Student: The target is a Peptidase C51 domain-containing protein: MGKKSFYNILLFLFLSYNVSMNEGSYPSITALHGEALLPSFDDLYLKSSGGNKKNETLSSRIYLITLNSVGMDTGSFPGGGIYSSAAAVSKILSQALEIPLKIPYIADLYDWLKAHAILIKKPSELISGDIIISPSSRDVQGHVGIIGERISERPDFAIYSNSLDSCLFLKNWTLSRWREYFEKDLKLNVYYFRLLKPLPQSTSNGS

The starting antibody Fv, numbered sequentially along its heavy chain (HC) and light chain (LC), is: VH: QVQLVQSGAEVKKPGASVKVSCKAFGYTFTNYDIHWVRQAPGQGLEWVGWIDPYSGNTNYAQKFQGRVTMTRDTSISTAYMELSRLRSDDTAVYYCARAHPLGKGLNIWGQGTMVTVSS VL: DIQMTQSPSSVSASVGDRVTIACRASESIRRALNWYQQRPGKAPQLLIYAASFRASGVPSRFSGSGSGTDFTLTINSLQPEDFATYYCQQTKNGTSTFGGGTKLEIK

Backbone model:
């Protein structure tokens, strides 16, 4: 695959479509519309431990790493911070899974998720740490993010993703806003994926 | 069609207050921030502030702190801006505009409301 | 508050010319800069967001560039409808400031 050639084509399509991204300096709450939707990573982790560390699910681990990644500078990532949503998410997944995972393109990350994650069909079944993705079409740039906390008064979720105007990973969407923009306005599909923690492999267990 | 429709022109005396409305059509009102921007005759654009219609949270330019109040009524998809203790230099066209969810660019604008403050 | 200095305040040009308009922020705003066109008697219209992305329906002769503190809007091959006033806007940290505007007039 000619990555440089494919990247140039993707850059052209992205620029001609004019996909907008929110920009702000994180970790400041004011960089995200001034809304205080910030659970403390340390507070969540400590509360869940109860004096001993609780067992964590992969989804909760992805979510906690996501919260700790807010403000991550994506300017040196593949896509130059502008087109770095897949690179940012795959870095978070790499940390959560403890494997080397570098997937710089949305289409490749979508294929990877189809192969390794469970498709969640109903938004009512989403949990923090699920992956939301709208794959690119021919002329329309897609996006990928991490489902965060439920917004308690509505059937909605915070979403964390790369912001091309700041080149930072931020809390910059809700599920309702994502679906209205990417699905309704841009006519892209929206998929939800859940990674399950791999069980330790039992080598040579012939039984 | 996505659009913002504002209330009509107002003439006020110094010291009074004005409340301008901005009704949203064709989209989910609570999904997008509403900004207010004014323009005095022959002058440039001046940002007044924004409101998040979902939470009701606001952020105002420092110049307007203590004089501006932004509210909304989600049942009728309408945002409001109230400016108090009016002065003659508050004479301007006041616009509401919807922020784009990805980049905060103001991609949908109301038609503007002329507020004239004269003694 | 972040101040936005826009230059020049006006420019005269002919159809077919290339025009460049500058905007400078008092501190780094990374790419949180938008450009607007305002024709006389009309509301502003978004041209460019996040420094370099064209809004829907904006002709390719409009381009934006820059990051940090220094930004430009370039109009290649001016058309009659491009004679208007242009504004930059910063959106860093949940606040906003407009530049003073640049009036583009027919020569």
């Amino acid at each position: 695959m000619g990555k440089k050639s494919f990247y140039n084509i993707l850059l052209f399509l992205f620029l001609s479509y004019n996909v907008s991204m929110n920009e702000g300096s994180y970790p400041s709450i004011t960089a995200l519309h001034g809304e205080a939707l910030l659970p403390s990573f340390d507070d969540l982790y400590l509360k869940s431990s109860g004096g001993n560390k609780k067992n964590e699910t992969l989804s909760s681990r992805i979510y906690l790493i996501t919260l700790n990644s807010v403000g991550m500078d994506t300017g040196s990532f593949p896509g130059g911070g502008i087109y770095s949503s897949a690179a940012a998410v795959s870095k978070i997944l790499s940390q959560a899974l403890e494997i080397p995972l570098k997937i710089p393109y949305i289409a490749d990350l979508y294929d990877w998720l189809k192969a390794h994650a469970i498709l969640i069909k109903k938004p009512s079944e989403l949990i923090s740490g699920d992956i939301i993705i709208s794959p690119s079409s021919r002329d329309v740039q897609g996006h990928v993010g991490i489902i965060g906390e439920r917004i308690s008064e509505r059937p909605d979720f915070a979403i964390y993703s790369n912001s091309l105007d700041s080149c930072l990973f931020l809390k910059n969407w809700t599920l309702s806003r994502w679906r209205e923009y990417f699905e309704k306005d841009l006519k892209l599909n929206v998929y939800y994926f859940r990674l399950l923690k791999p069980l330790p492999q039992s080598t040579s267990n012939g039984s | 069609q996505v659009q913002l429709v504002q209330s009509g022109a107002e003439v006020k005396k110094p010291g009074a207050s004005v409340k301008v409305s901005c009704k949203a059509f064709g989209y989910t009102f609570t999904n997008y921030d509403i900004h207010w921007v004014r323009q005095a005759p022959g002058q440039g654009l001046e940002w007044v502030g924004w409101i998040d219609p979902y939470s009701g949270n606001t952020n105002y330019a420092q110049k307007f702190q203590g004089r501006v109040t932004m509210t909304r009524d989600t049942s009728i998809s309408t945002a409001y801006m109230e400016l108090s203790r009016l002065r003659s230099d508050d004479t301007a066209v006041y616009y509401c505009a919807r922020a784009h969810p990805l980049g905060k660019g103001l991609n949908i604008w109301g038609q503007g409301t002329m507020v004239t403050v004269s003694s | 508050d972040i101040q936005m200095t826009q230059s020049p305040s006006s420019v005269s040009a002919s159809v077919g010319d290339r025009v460049t308009i500058a905007c400078r922020a008092s501190e780094s705003i990374r790419r949180a800069l938008n450009w607007y066109q305002q024709r006389p008697g009309k509301a502003p219209q978004l041209l460019i967001y996040a420094a370099s992305f064209r809004a829907s329906g904006v002709p390719s002769r409009f381009s934006g560039s820059g990051s940090g503190t220094d930004f430009t809007l370039t109009i290649n091959s001016l058309q009659p409808e491009d004679f208007a006033t242009y504004y930059c806007q910063q959106t860093k940290n949940g606040t906003s400031t407009f530049g003073g505007g640049t009036k583009l007039e027919i020569k």

Tutor: All structures and changes in binding here are computed predictions, not measurements.

Student: What does LC F53D do? The phenylalanine rests against target I82, Y83 and L164.

Tutor: The predicted effect is strongly negative, and no reliable bound arrangement emerges. A small, charged aspartate probably cannot replace a ring on this hydrophobic patch. The starting design remains the current lead.

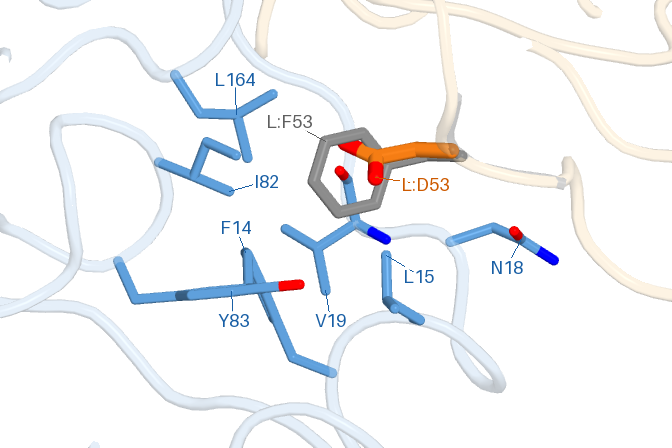
LC F53D is overlaid on the earlier pose near target I82, Y83 and L164, with the old side chain gray, the new one orange and target residues blue. These views use one predicted model apiece and draw its polar contacts as dashes; the text goes by what most predictions agree on, which may be fewer bonds.

Student: What about LC N93D? The asparagine only grazes target E23, G24 and S25.

Tutor: The predicted effect is neutral, so the edit is not kept. The binder shifts, and the aspartate makes no lasting contact, suggesting that this position contributes little.

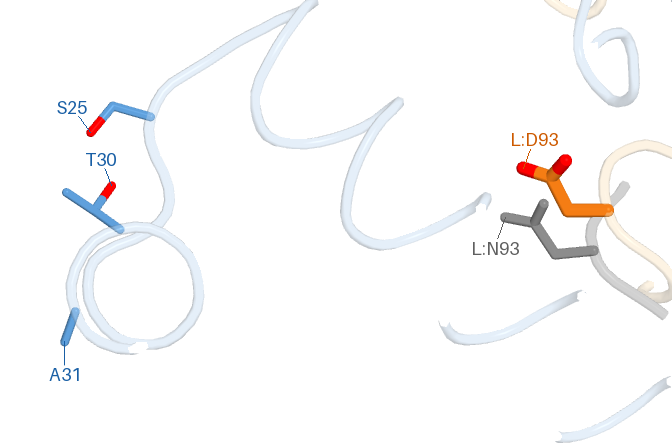
LC N93D is shown with target S25, T30 and A31.

Student: HC D52A replaces an aspartate with no consistent target contact. How does it fare?

Tutor: Its predicted effect is positive, and this variant becomes the current lead. The alanine has no stable contact either, but the binder repositions. The backbone hydrogen bond to target R177 passes from HC N31 to HC P101, and HC H100 eases away from target Y181. Removing a charge near the interface may help, though the contacts offer no clear explanation.

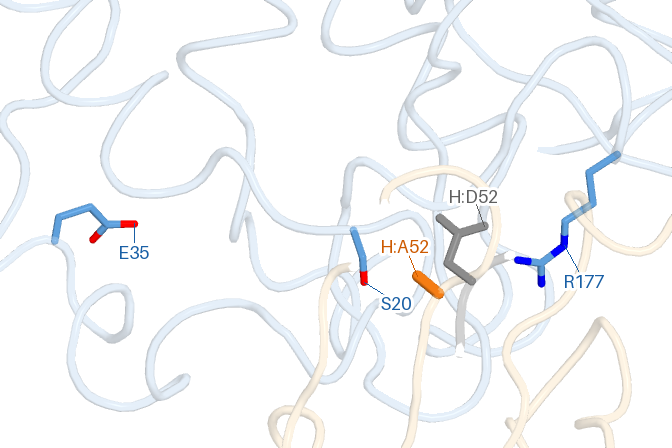
HC D52A is shown with target S20, E35 and R177.

Student: And HC H100F, where the histidine now just brushes target Y181?

Tutor: The predicted effect is negative. The phenylalanine does lie against Y181 in a shifted pose, HC N31 regains its bond to target R177, and HC K104 forms a salt bridge with target D165. However, HC P101 loses its bond to R177, and LC R30 loses its packing against target S166. The rearrangement may cost more than the larger ring gains.

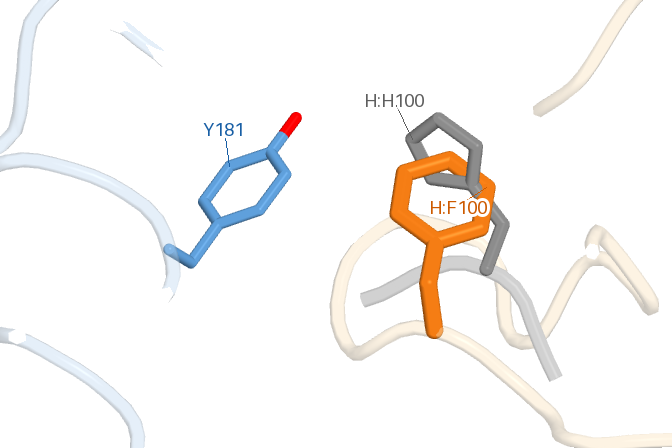
HC H100F is shown beside target Y181.

Student: HC Y27 makes only glancing contact with target E180. What happens with HC Y27N?

Tutor: That has a negative predicted effect. The asparagine also only skims E180. As the binder moves, HC Y32 gains packing and a hydrogen bond with E180, HC H100 settles against target Y181, and HC P101 loses its bond to target R177. The tyrosine at HC 27 may support the shape of its own loop, CDR-H1.

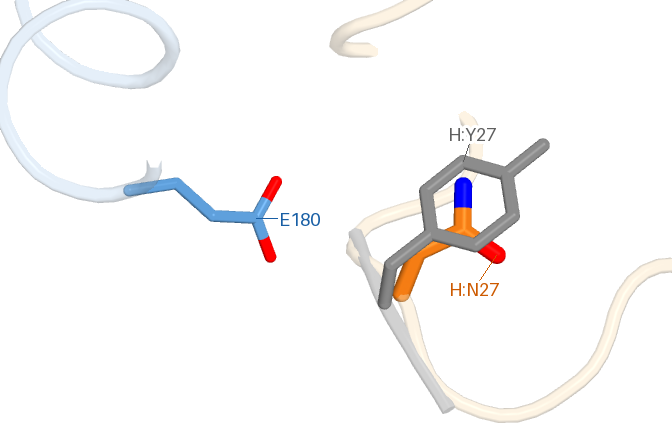
HC Y27N is shown beside target E180.

Student: LC R31 lies against target I82, D165 and C167, with a backbone-to-backbone hydrogen bond to D165. What does LC R31F do?

Tutor: The predicted effect is positive, so it joins HC D52A in the current lead. The phenylalanine keeps all those contacts. HC Y32 gains packing with target E180 and a hydrogen bond to target D185, and HC H100 gains one to target Y181, while LC A50 leaves D165. The arginine probably served mainly as a packing surface, a role that a ring fills better beside nonpolar I82 and C167.

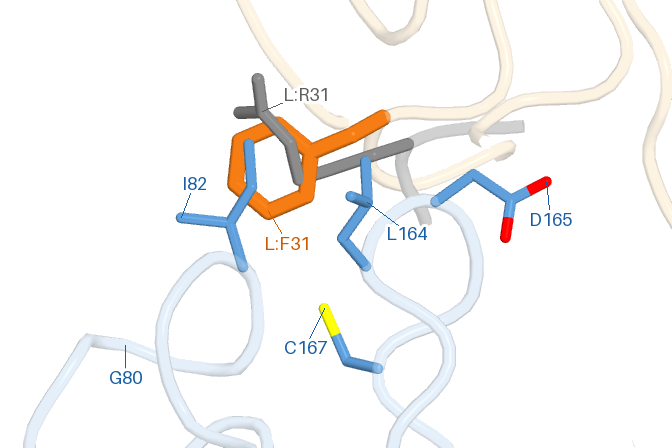
LC R31F is shown with target I82, D165 and C167.

Student: How about HC H100Q, with the histidine now packed against target Y181 and hydrogen-bonded to it?

Tutor: Here the predicted effect is strongly negative. The glutamine hardly reaches Y181, and nearby HC L102 trades target L164 and Y181 for target N172. In this version of CDR-H3, the histidine seems to help hold the leucine against its hydrophobic partners.

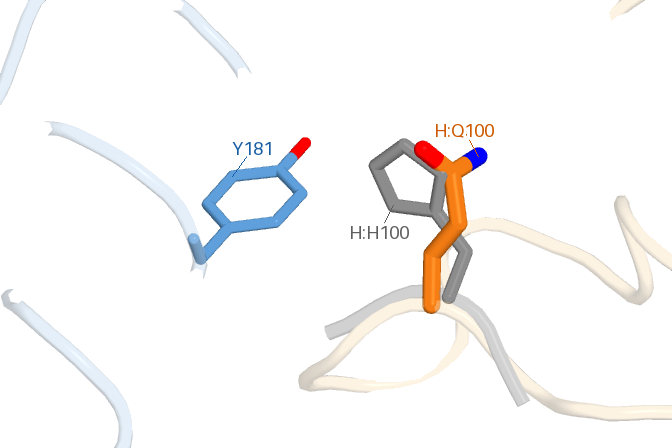
HC H100Q is shown beside target Y181.

Student: What of HC Y27G? The tyrosine still only grazes target E180.

Tutor: Its predicted effect is negative. The glycine stays marginal to the interface, while HC Y32 switches its hydrogen bond from target D185 to E180. As with asparagine, losing the ring plausibly leaves CDR-H1 less well supported.

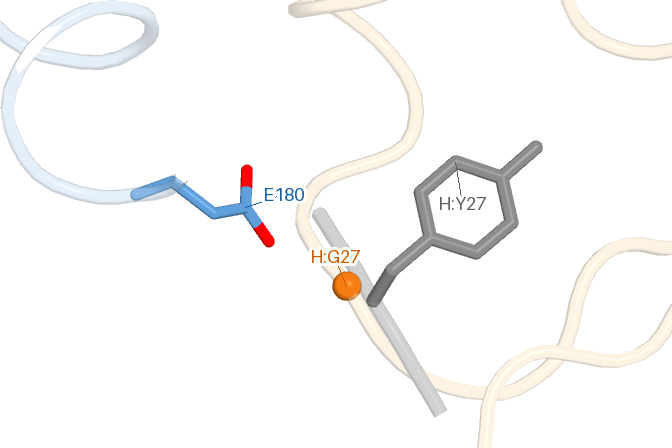
HC Y27G is shown beside target E180.

Student: One variant pairs HC N57T with LC A32Y. The asparagine has no lasting target contact, and the alanine's backbone hydrogen-bonds to that of target D165. What is the result?

Tutor: Together they have a strongly negative predicted effect, and the binder cannot be placed with confidence. A bulky tyrosine might prevent the two backbones from meeting, but neither edit appears alone, so the cause is uncertain.

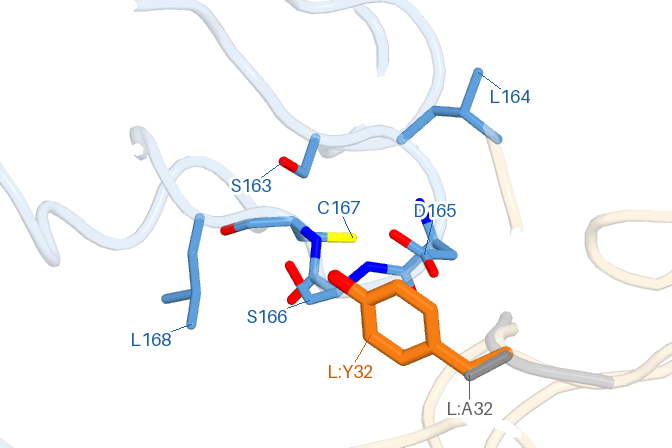
LC A32Y is overlaid on the earlier pose near target L164, D165 and S166.

Student: HC Y32 presses against target E180 and hydrogen-bonds to target D185. What follows from HC Y32I?

Tutor: A large negative effect is predicted, with no dependable pose to inspect. Isoleucine lacks both the flat ring and the hydroxyl, so it probably supplies neither interaction.

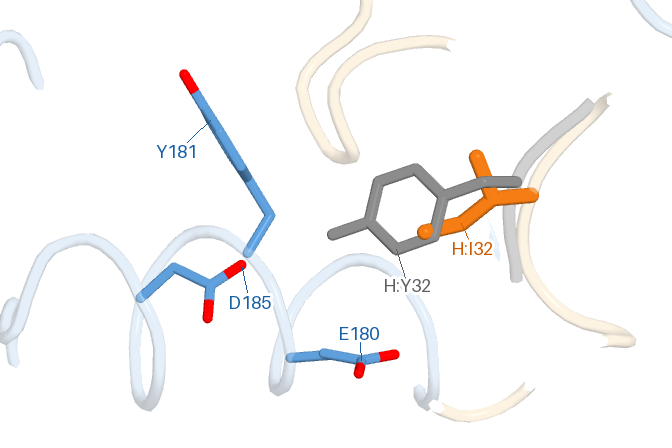
HC Y32I is overlaid on the earlier pose near target E180, Y181 and D185.

Student: And HC W50T, where the tryptophan leans on target N22?

Tutor: The predicted effect is about neutral, and the current lead keeps its tryptophan. The threonine has no persistent target contact, so touching N22 appears dispensable.

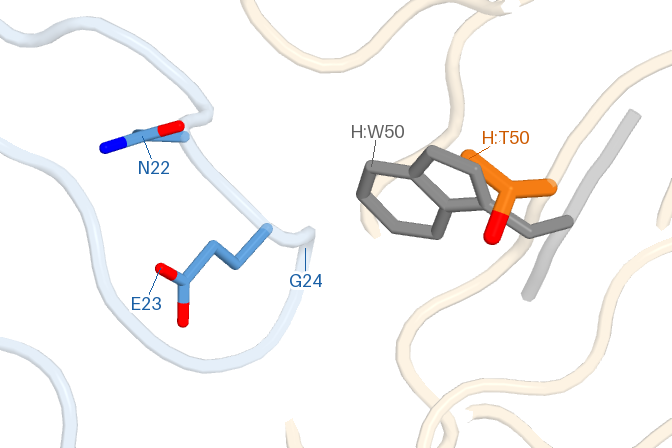
HC W50T is shown with target N22, E23 and G24.

Student: LC I29 only brushes target D165. How does LC I29N do?

Tutor: It has a strongly negative predicted effect and yields no trustworthy pose. So faint a contact does not explain that. The isoleucine may anchor CDR-L1 in the antibody's hydrophobic core, positioning LC R30 and LC F31 in a way that polar asparagine cannot.

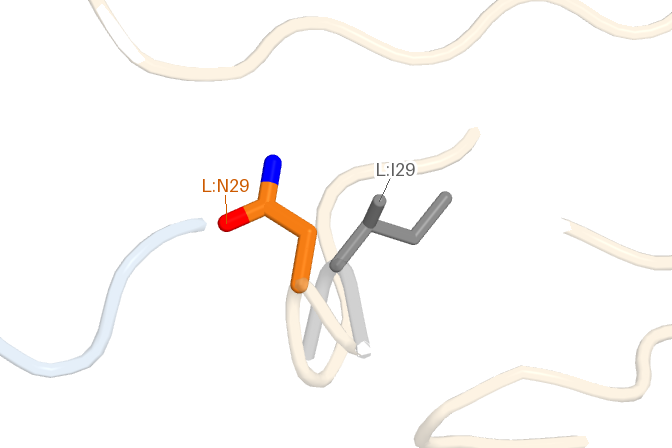
LC I29N is overlaid on the earlier pose, with no target residue close enough to draw.

Student: What about LC F53W? In the current lead, the phenylalanine sits against target I82 and Y83.

Tutor: The predicted effect comes out negative. The tryptophan keeps both contacts and adds target Q141 and L164. Across the interface, though, HC N31 loses its hydrogen bond to the backbone of target S176, and HC Y32 loses target E180 and D185. The larger ring may disturb how the heavy chain sits. Taken with the aspartate variant, this suggests that both size and hydrophobicity matter here.

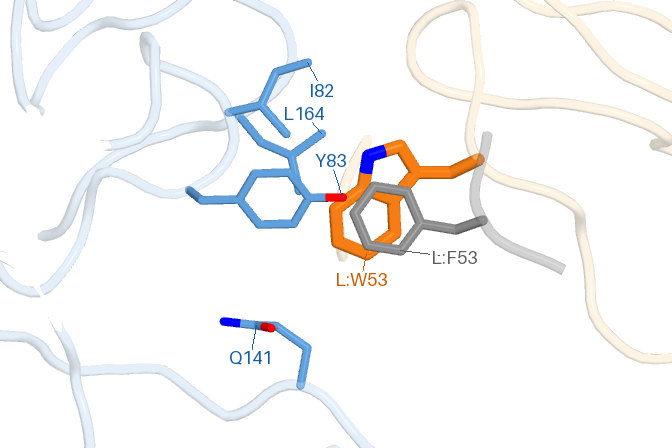
LC F53W is shown with target I82, Y83, Q141 and L164.

Student: LC R30 forms a salt bridge with target D73, hydrogen-bonds to the backbone of target S166 and lies against target C167. What does LC R30D do?

Tutor: The predicted effect is strongly negative, leaving the bound arrangement unresolved. Aspartate would put a negative charge near D73 and cannot donate that hydrogen bond, which likely accounts for the loss.

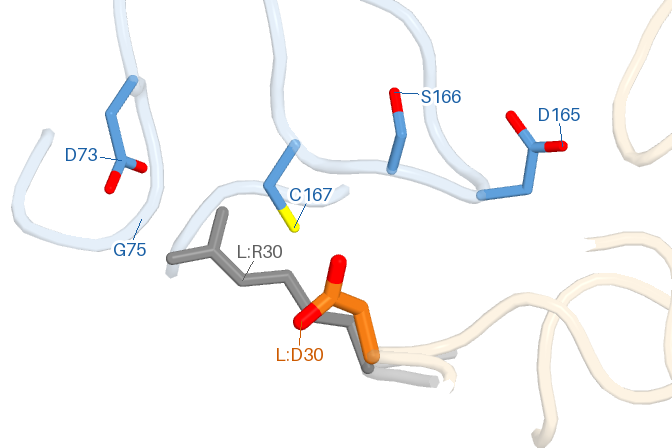
LC R30D is overlaid on the earlier pose near target D73, S166 and C167.

Student: Another variant combines HC H100Q with HC L102P. The histidine has packing and a hydrogen bond with target Y181, and the leucine contacts target L164, W173 and Y181. How does it fare?

Tutor: The pair's predicted effect is positive, and both edits enter the current lead. The glutamine only skims Y181, while the proline rests against W173 and Y181. The pose adjusts, bringing HC P101 against target R177 and LC A50 against L164.

Because HC H100Q alone is strongly negative on the same background, the proline evidently compensates, perhaps by stiffening the loop so that it no longer needs the histidine. Whether HC L102P would help alone is unknown.

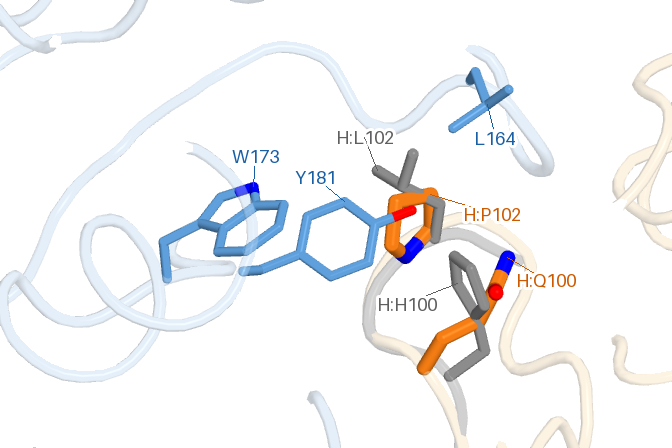
HC H100Q and HC L102P are shown with target L164, W173 and Y181.

Student: Which design is best overall?

Tutor: That variant, carrying HC D52A, HC H100Q, HC L102P and LC R31F. Relative to the start, the predicted effect is strongly positive, and the interface is modelled with confidence. Its sequence is: VH: QVQLVQSGAEVKKPGASVKVSCKAFGYTFTNYDIHWVRQAPGQGLEWVGWIAPYSGNTNYAQKFQGRVTMTRDTSISTAYMELSRLRSDDTAVYYCARAQPPGKGLNIWGQGTMVTVSS VL: DIQMTQSPSSVSASVGDRVTIACRASESIRFALNWYQQRPGKAPQLLIYAASFRASGVPSRFSGSGSGTDFTLTINSLQPEDFATYYCQQTKNGTSTFGGGTKLEIK

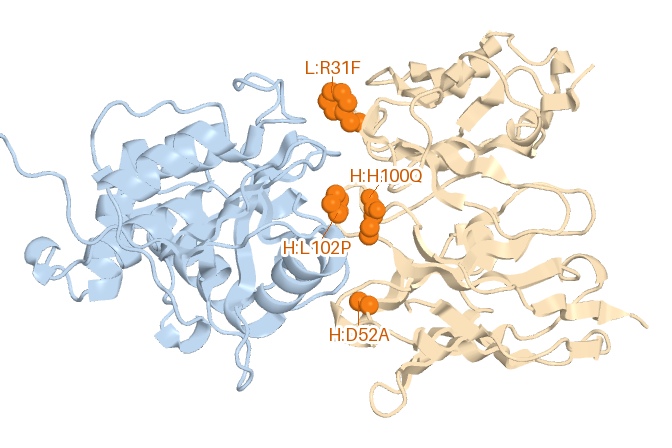
The final complex is shown with the target pale blue, the binder pale orange and side chains that differ from the start as orange spheres.

Student: So what does this target want from a binder?

Tutor: On the light chain, the predictions favor phenylalanine at LC 31 and LC 53, covering the patch around target I82, Y83, L164 and C167. They also favor a long, positive side chain at LC 30 facing target D73, a hydrophobic one at LC 29, and possibly a small one at LC 32.

On the heavy chain, they favor tyrosine at HC 32 for target E180 and D185, tyrosine at HC 27, and alanine over aspartate at HC 52, which ends up against target G24. In the best model, polar HC T28 and HC N31 hydrogen-bond to E180, HC Y54 covers target I151 and R154, and HC K104 pairs with target D165. Compact prolines at HC 101 and HC 102 meet the rings of target W173 and Y181.

The predictions argue against acidic residues at LC 30 or LC 53, a larger ring at LC 53, and replacing HC H100 by itself. They also discourage removing likely loop supports, such as HC Y27 and LC I29, merely because they make little contact with the target.